Designing a nanobody against a pilus assembly protein domain

A phenylalanine, with its broad, nonpolar ring, sits on a strand of our target, the pilus assembly protein N-terminal domain-containing protein from Rhodobacterales. Around it lie valines, leucines and a tyrosine, bordered by loops bearing acidic residues.

The target sequence: MRYIAHIGLSLCLSLPVGADQVQDNLMIPIIESEGSLVQLEHAASTVFVADPNIASLQVVSNKTVFVLAHMVGKTTLYALDENDDIILQKEIVVHKSLQHLQQQLREQSGS

The starting binder, a nanobody (VHH): QVQLQESGGGLVQAGGSLRLSCAASGTTLSTNTNGWYRQAPGKEREFVAAILGRKAIVYADSVKGRFTISRDNAKNTVYLQMNSLKPEDTAVYYCAVIIKDPVTLEYYEYWGQGTQVTVSS

Co-folded model of the target and the binder:
């Protein structure tokens, strides 16, 4: 079919469910100075980010948008179809990486 | 060359109203994204309201119910009606247009010079 995830789904009866679904449905977390590809379920004619200081867009296709994070903060990504109906509205959350912060703290405190 | 000119700012008492205008030249507003942003002293610029394409309208939570964005396509002008103004609404208000290049499909943003709104308590 579309994808055959031979994950052995029949092998695990008690896997936790829904964690990745919840994150994908509510927000897009991005590390500062990094990017994320956002897949759309429907073709978009227009994409918009409310605060361009926090994140910017590059359109890869009518169903794929690359979001580049600039500054720590929150903003909103909108996508519209050809009828100008909103087909996606998700929060973009830009944050610092935990590993990068931990390394900075070690470098500042250690010698 | 795209140019945006805001007008309609000024000093108003709390609870009052102002209507901002943004007249555009060098582009047509009717199918682009048109927005209002504001920047208070010492703060980062923040989103206020936008018309996305032909009809979708979005507002920041802090202004929903008090501000109304609209567009007159014949005059190539976007408006922000601001009612029930609060001292927290004091800022320089900027008009923006976001235009999709029809060939490259890239988005470009253009900004006005801003108009001051001051709400006295």
């Amino acid at each position: 079919m579309r994808y055959i995830a031979h994950i052995g789904l029949s092998l695990c009866l008690s896997l936790p469910v829904g964690a990745d679904q919840v994150q994908d449905n509510l927000m897009i977390p991005i590390i500062e100075s990094e990017g994320s590809l956002v897949q759309l379920e429907h073709a978009a004619s227009t994409v918009f980010v409310a605060d361009p200081n926090i994140a910017s867009l590059q359109v890869v296709s009518n169903k794929t948008v690359f979001v580049l994070a600039h500054m720590v903060g929150k903003t909103t990504l909108y996508a519209l179809d050809e009828n100008d109906d909103i087909i996606l509205q998700k929060e973009i959350v830009v944050h610092k990486s935990l590993q990068h912060l931990q390394q900075q703290l070690r470098e500042q405190s250690g010698s | 060359q795209v140019q945006l000119q805001e007008s309609g700012g000024g000093l108003v008492q709390a609870g009052g109203s102002l209507r901002l205008s943004c007249a555009a030249s060098g582009t047509t507003l009717s199918t682009n994204t048109n927005g209002w942003y504001r920047q208070a002293p010492g703060k980062e610029r923040e989103f206020v309201a936008a018309i996305l394409g032909r009809k979708a309208i979005v507002y920041a939570d802090s202004v929903k119910g008090r501000f109304t964005i609209s567009r007159d396509n014949a005059k190539n002008t976007v408006y922000l009606q601001m009612n029930s103004l609060k001292p927290e609404d004091t800022a320089v208000y900027y008009c923006a247009v976001i235009i999709k290049d029809p060939v490259t499909l890239e988005y470009y943003e253009y900004w006005g010079q801003g108009t001051q709104v001051t709400v006295s308590s």

Every complex described here is a model, and every binding outcome is a prediction drawn from such models, not a measurement. Numbering runs sequentially along each chain. Substitutions are always in the binder, and each variant is built on and compared with the reference, the best design so far. We begin with the starting design, which has no reliable position on the target, so its residues have no contacts to describe.

What does A56P do, putting proline's rigid ring into the binder's second variable loop, CDR2?

Result: It ranks worse. The binder remains unplaced, so no contact explains the loss.

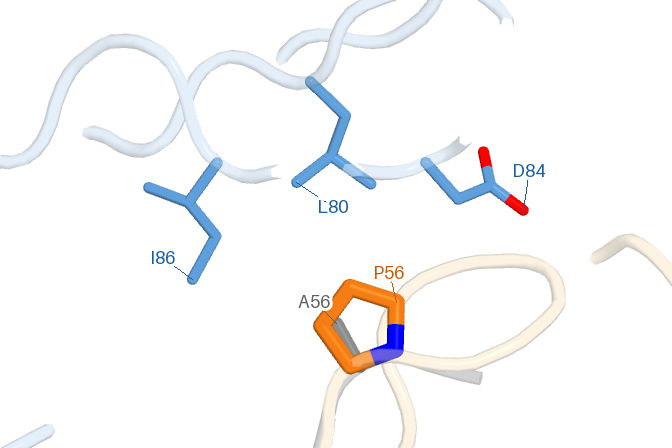
A56P near target L80, D84 and I86, with the old side chain gray, the new one orange and target residues blue. Each close-up shows one of several predicted models, with close polar atoms joined by dashes; the text goes by what most predictions agree on, which may be fewer bonds.

What about I98V/Y107S, which shortens a branched side chain in CDR3 and exchanges an aromatic one for a small alcohol?

Result: The pair is predicted to be harmful. No dependable pose appears, and we cannot apportion the blame.

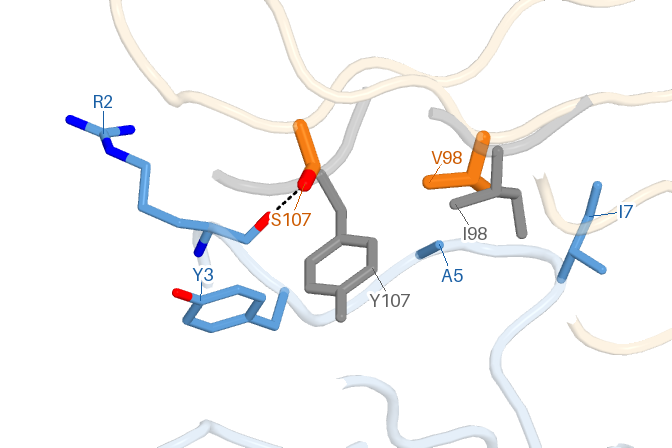
I98V/Y107S with target R2, Y3, A5 and I7.

Suppose K55N replaces a positive charge in CDR2 with a neutral amide?

Result: Predicted affinity falls, with no settled interface to tell us why.

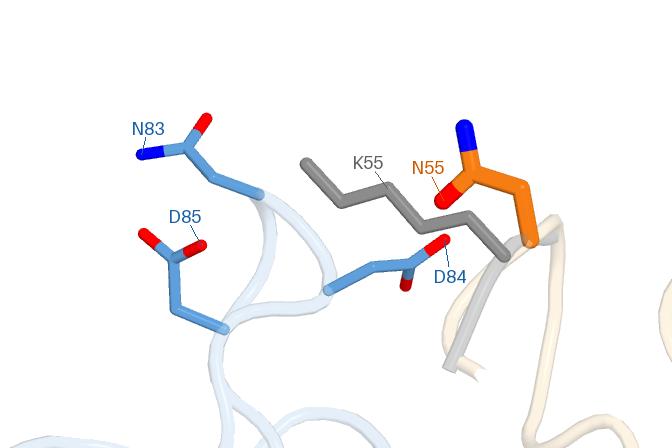
K55N beside target N83, D84 and D85.

How does G53K fare, giving a flexible CDR2 glycine a long, charged side chain?

Result: This variant ranks worse, and its placement stays uncertain.

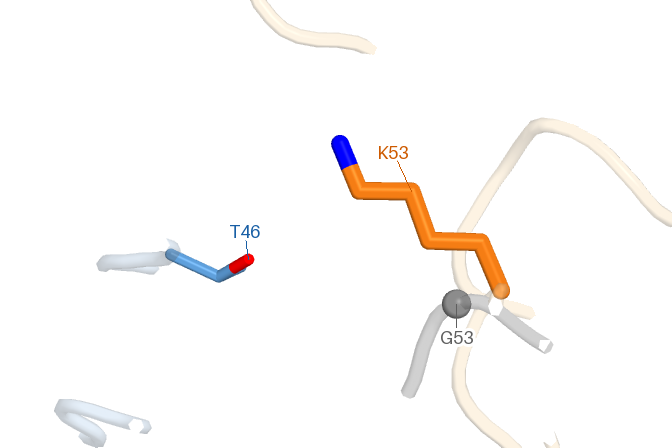
G53K with target T46.

And A50P, which removes a backbone hydrogen-bond donor at the start of CDR2?

Result: It is predicted to be damaging. The model again offers no trustworthy contacts.

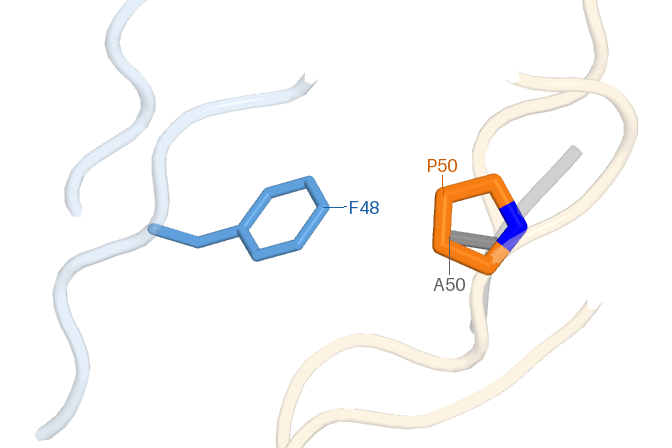
A50P beside target F48.

In CDR3, what follows from L105I/Y107D, moving a side-chain branch and trading a ring for an acid?

Result: Predicted affinity drops, and the binder finds no clear position. Either substitution could be responsible.

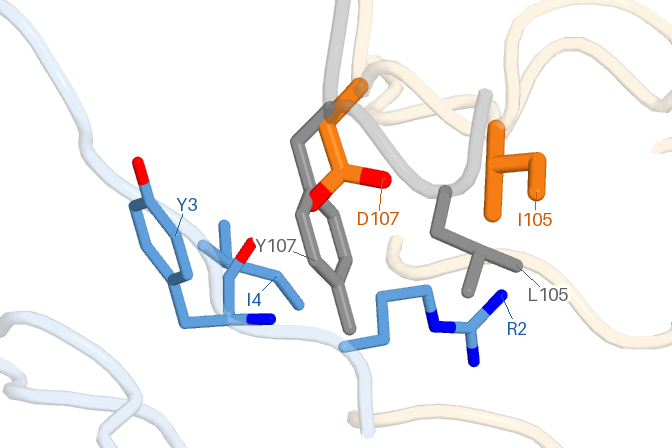
L105I/Y107D with target R2, Y3 and I4.

What does the long, flexible, nonpolar side chain of A50M do in CDR2?

Result: It ranks worse, still without a reliable pose. Since proline also loses here, this position may prefer alanine, though contacts cannot confirm that.

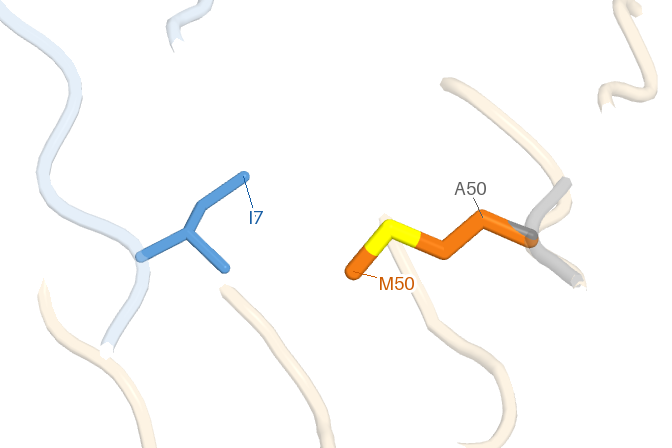
A50M with target I7.

What if R54K/I98D keeps a positive charge in CDR2 while adding a negative one to CDR3?

Result: The pair is predicted to be tolerated, ranking about level, and is not carried forward. A pose does emerge: binder K54 rests against target D84 and hydrogen-bonds to it through its own backbone, while binder D98 grazes target V47 and F48.

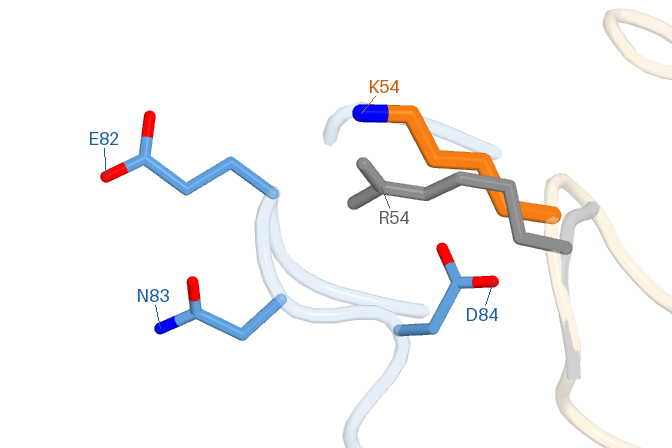
R54K beside target E82, N83 and D84.

Does a single added methyl group, G53A, matter in CDR2?

Result: It is predicted to be harmful, and the binder is unplaced. With lysine also unfavorable, the loop may need glycine's backbone freedom.

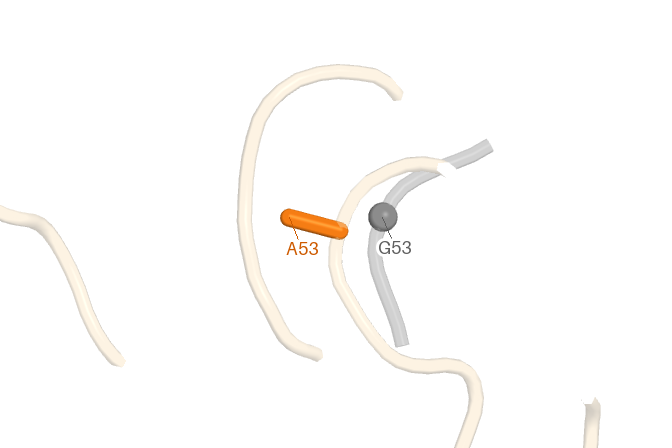
G53A, with no target residue near enough to draw.

What happens with T33N/L105G, which puts an amide in CDR1 and strips a side chain from CDR3?

Result: The variant ranks better and becomes the reference, now with a defined pose. Binder N33 lies against target F48, the phenylalanine we began with, and binder G105 brushes target V59. Glycine may let CDR3 approach the strand, or asparagine may fit its surroundings better, but neither substitution is tested alone.

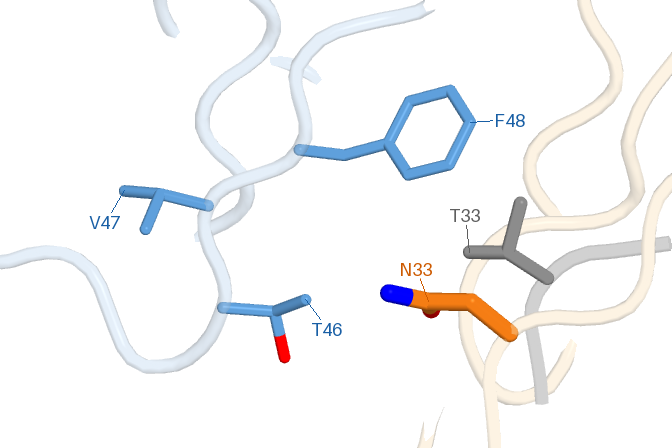
T33N beside target T46, V47 and F48.

Binder Y107 now lies against target V47 and V59 and hydrogen-bonds to the backbone of that V47. What does the larger ring of Y107W do?

Result: Predicted affinity falls sharply, and the defined pose is lost. Tryptophan lacks tyrosine's hydroxyl and probably fits poorly by the valines. The earlier losses involving serine and aspartate agree with a preference for tyrosine, although both came with a second substitution.

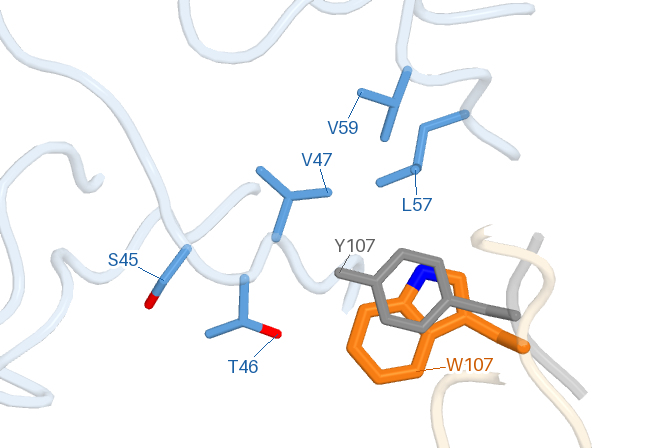
Y107W among target T46, V47, L57 and V59.

Its neighbor, binder Y108, makes no steady target contact. What comes of removing its hydroxyl with Y108F?

Result: The change is predicted to be harmless, and the reference stands. The new ring also makes no lasting contact, which probably explains the indifference. Elsewhere, the backbone of binder T104 gains a hydrogen bond to target Q58.

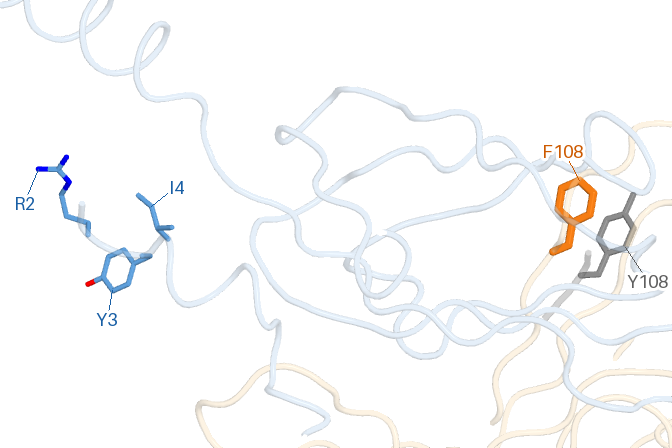
Y108F with target R2, Y3 and I4.

Binder V58, in CDR2, touches the ring of target Y78. What does one more carbon, V58I, do there?

Result: It is predicted to be advantageous and joins the reference. Isoleucine keeps the same partner, while hydrogen bonds appear elsewhere: binder N33 to target T46, and the backbones of binder K55 and T104 to target D84 and Q58, respectively. A fuller nonpolar fit against the ring may settle the whole nanobody.

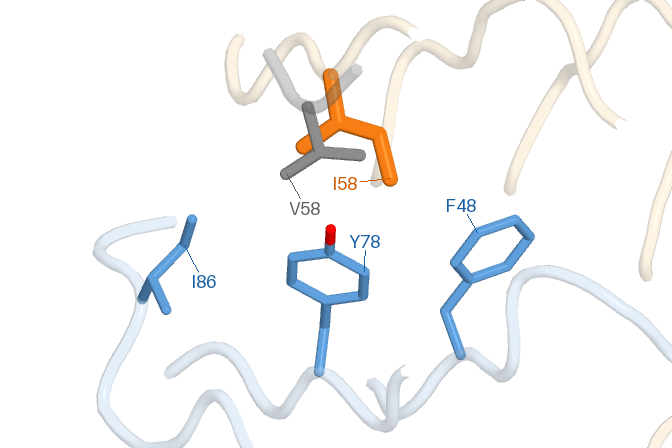
V58I beside target F48, Y78 and I86.

Binder E106, in CDR3, rests against target Q58. What if E106K reverses its charge?

Result: Predicted affinity rises greatly, and this variant becomes the reference. Lysine still touches target Q58, and binder Y107 gains a backbone-to-backbone hydrogen bond with target L57, suggesting closer pairing of CDR3 with that strand. Positive charge may also suit a site with acidic loops, but lysine forms no modeled salt bridge to the target, so the size of the gain is only partly explained.

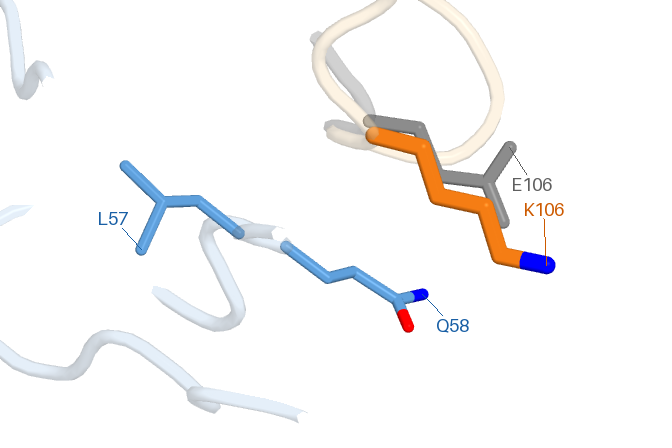
E106K beside target L57 and Q58.

Binder A56 sits against target L80 and D84. How does the branched side chain of A56V fare?

Result: It ranks about the same, so alanine stays. Valine keeps both contacts and reaches target I86, and binder N33 meets target F48. Touching more of the target does not by itself improve a design.

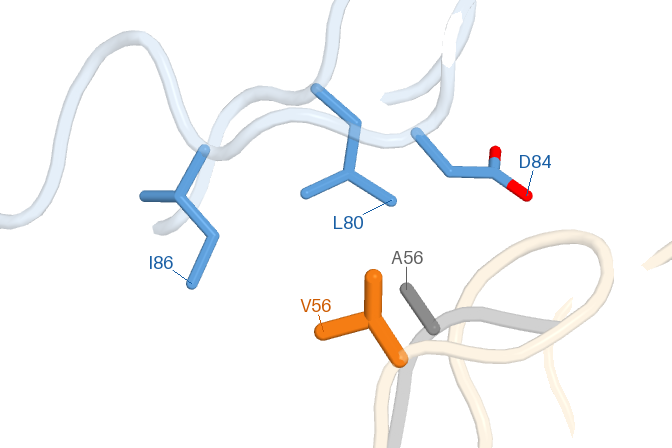
A56V among target L80, D84 and I86.

Binder L52, in CDR2, contacts target F48 and L80. What does the charged side chain of L52R do here?

Result: It is predicted to be severely damaging, and the binder can no longer be placed reliably. The likely cost is burying a charge against nonpolar side chains, which cannot replace the water it gives up.

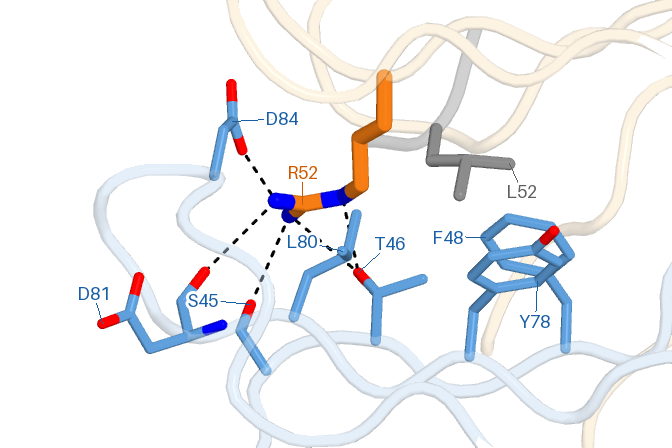
L52R among target T46, F48, Y78, L80 and D84.

Binder N33 hydrogen-bonds to target T46 and to the backbone of target V47. What about N33Y, an aromatic ring in place of the amide?

Result: The variant ranks far worse, with no dependable pose. Tyrosine is probably too long and bulky to reproduce those close polar contacts.

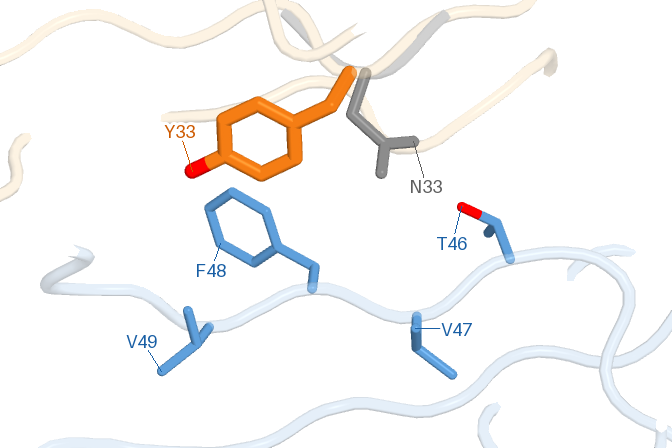
N33Y beside target T46, V47, F48 and V49.

Binder E109, in CDR3, leans on target P52. Does shortening it by one carbon, E109D, matter?

Result: Predicted affinity is essentially unchanged, and glutamate is retained. Aspartate still reaches the proline, and binder Y107 adds a contact with target L57. Exact length seems unimportant here.

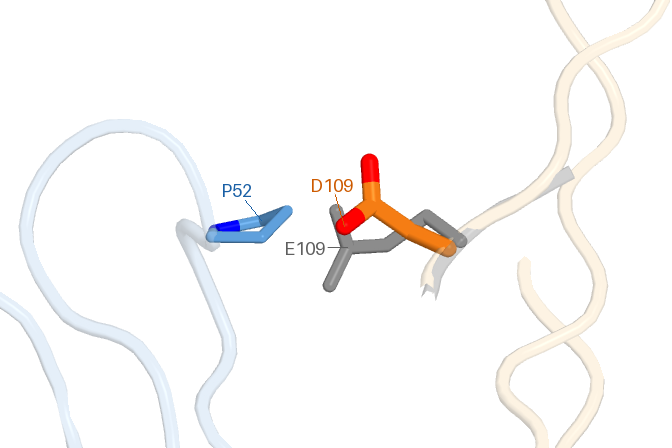
E109D beside target P52.

Binder R54 hydrogen-bonds to the backbone of target E82, while binder Y107 touches target V47 and V59 and bonds to the backbones of target V47 and L57. What does R54L/Y107R do, removing a charge from CDR2 and adding one to CDR3?

Result: The pair is predicted to be very harmful, and the pose becomes uncertain. Leucine's side chain cannot hydrogen-bond, and arginine is a poor chemical match for valines. Every variant replacing binder Y107 has lost, which casts suspicion there, but the two effects are not separated.

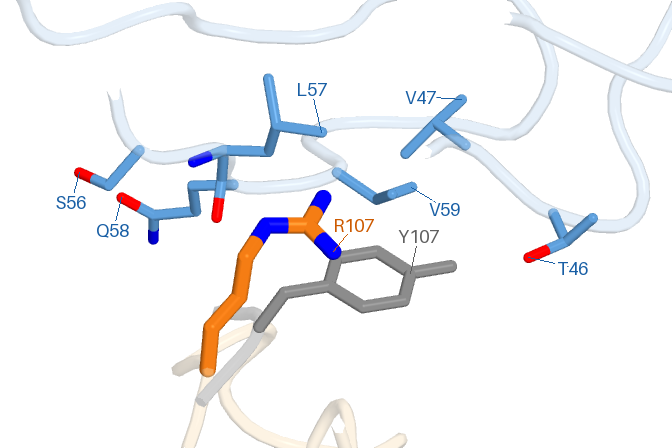
Y107R among target V47, L57, Q58 and V59.

The best design overall carries T33N/V58I/L105G/E106K. It ranks far better than the start, and its interface is modeled with confidence.

Its sequence: QVQLQESGGGLVQAGGSLRLSCAASGTTLSTNNNGWYRQAPGKEREFVAAILGRKAIIYADSVKGRFTISRDNAKNTVYLQMNSLKPEDTAVYYCAVIIKDPVTGKYYEYWGQGTQVTVSS

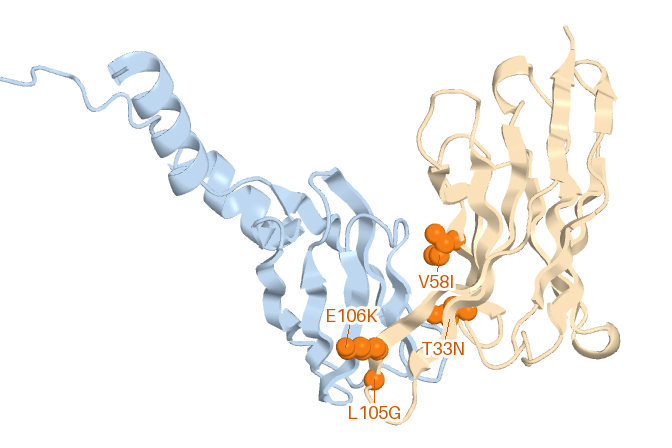
The final complex, with the target pale blue, the binder pale orange and side chains that differ from the start as orange spheres.

So what does this target want? The predictions favor nonpolar cover for target F48, Y78 and L80, supplied by binder A50, L52, A56 and I58, with isoleucine preferred to valine at 58. Binder framework residues F47 and Y37, never varied, extend that surface toward target A50 and P52. At its edges, a compact amide at binder 33 bonds to target T46 and V47, while binder R54 and K55 bond to the acidic loop.

In the binder's CDR3, the predictions favor backbone pairing with target L57 and V59, with glycine at 105 (introduced together with N33), lysine over glutamate at 106, and tyrosine at 107 for both its ring and its hydroxyl. Conservative substitutions at binder 56, 108 and 109 are predicted to be tolerated. The changes they advise against are a charge like arginine's at binder 52, a large ring at 33 and replacement of Y107, and, on weaker evidence from unplaced designs, proline at 50 or 56, methionine at 50, asparagine at 55 and loss of glycine at 53.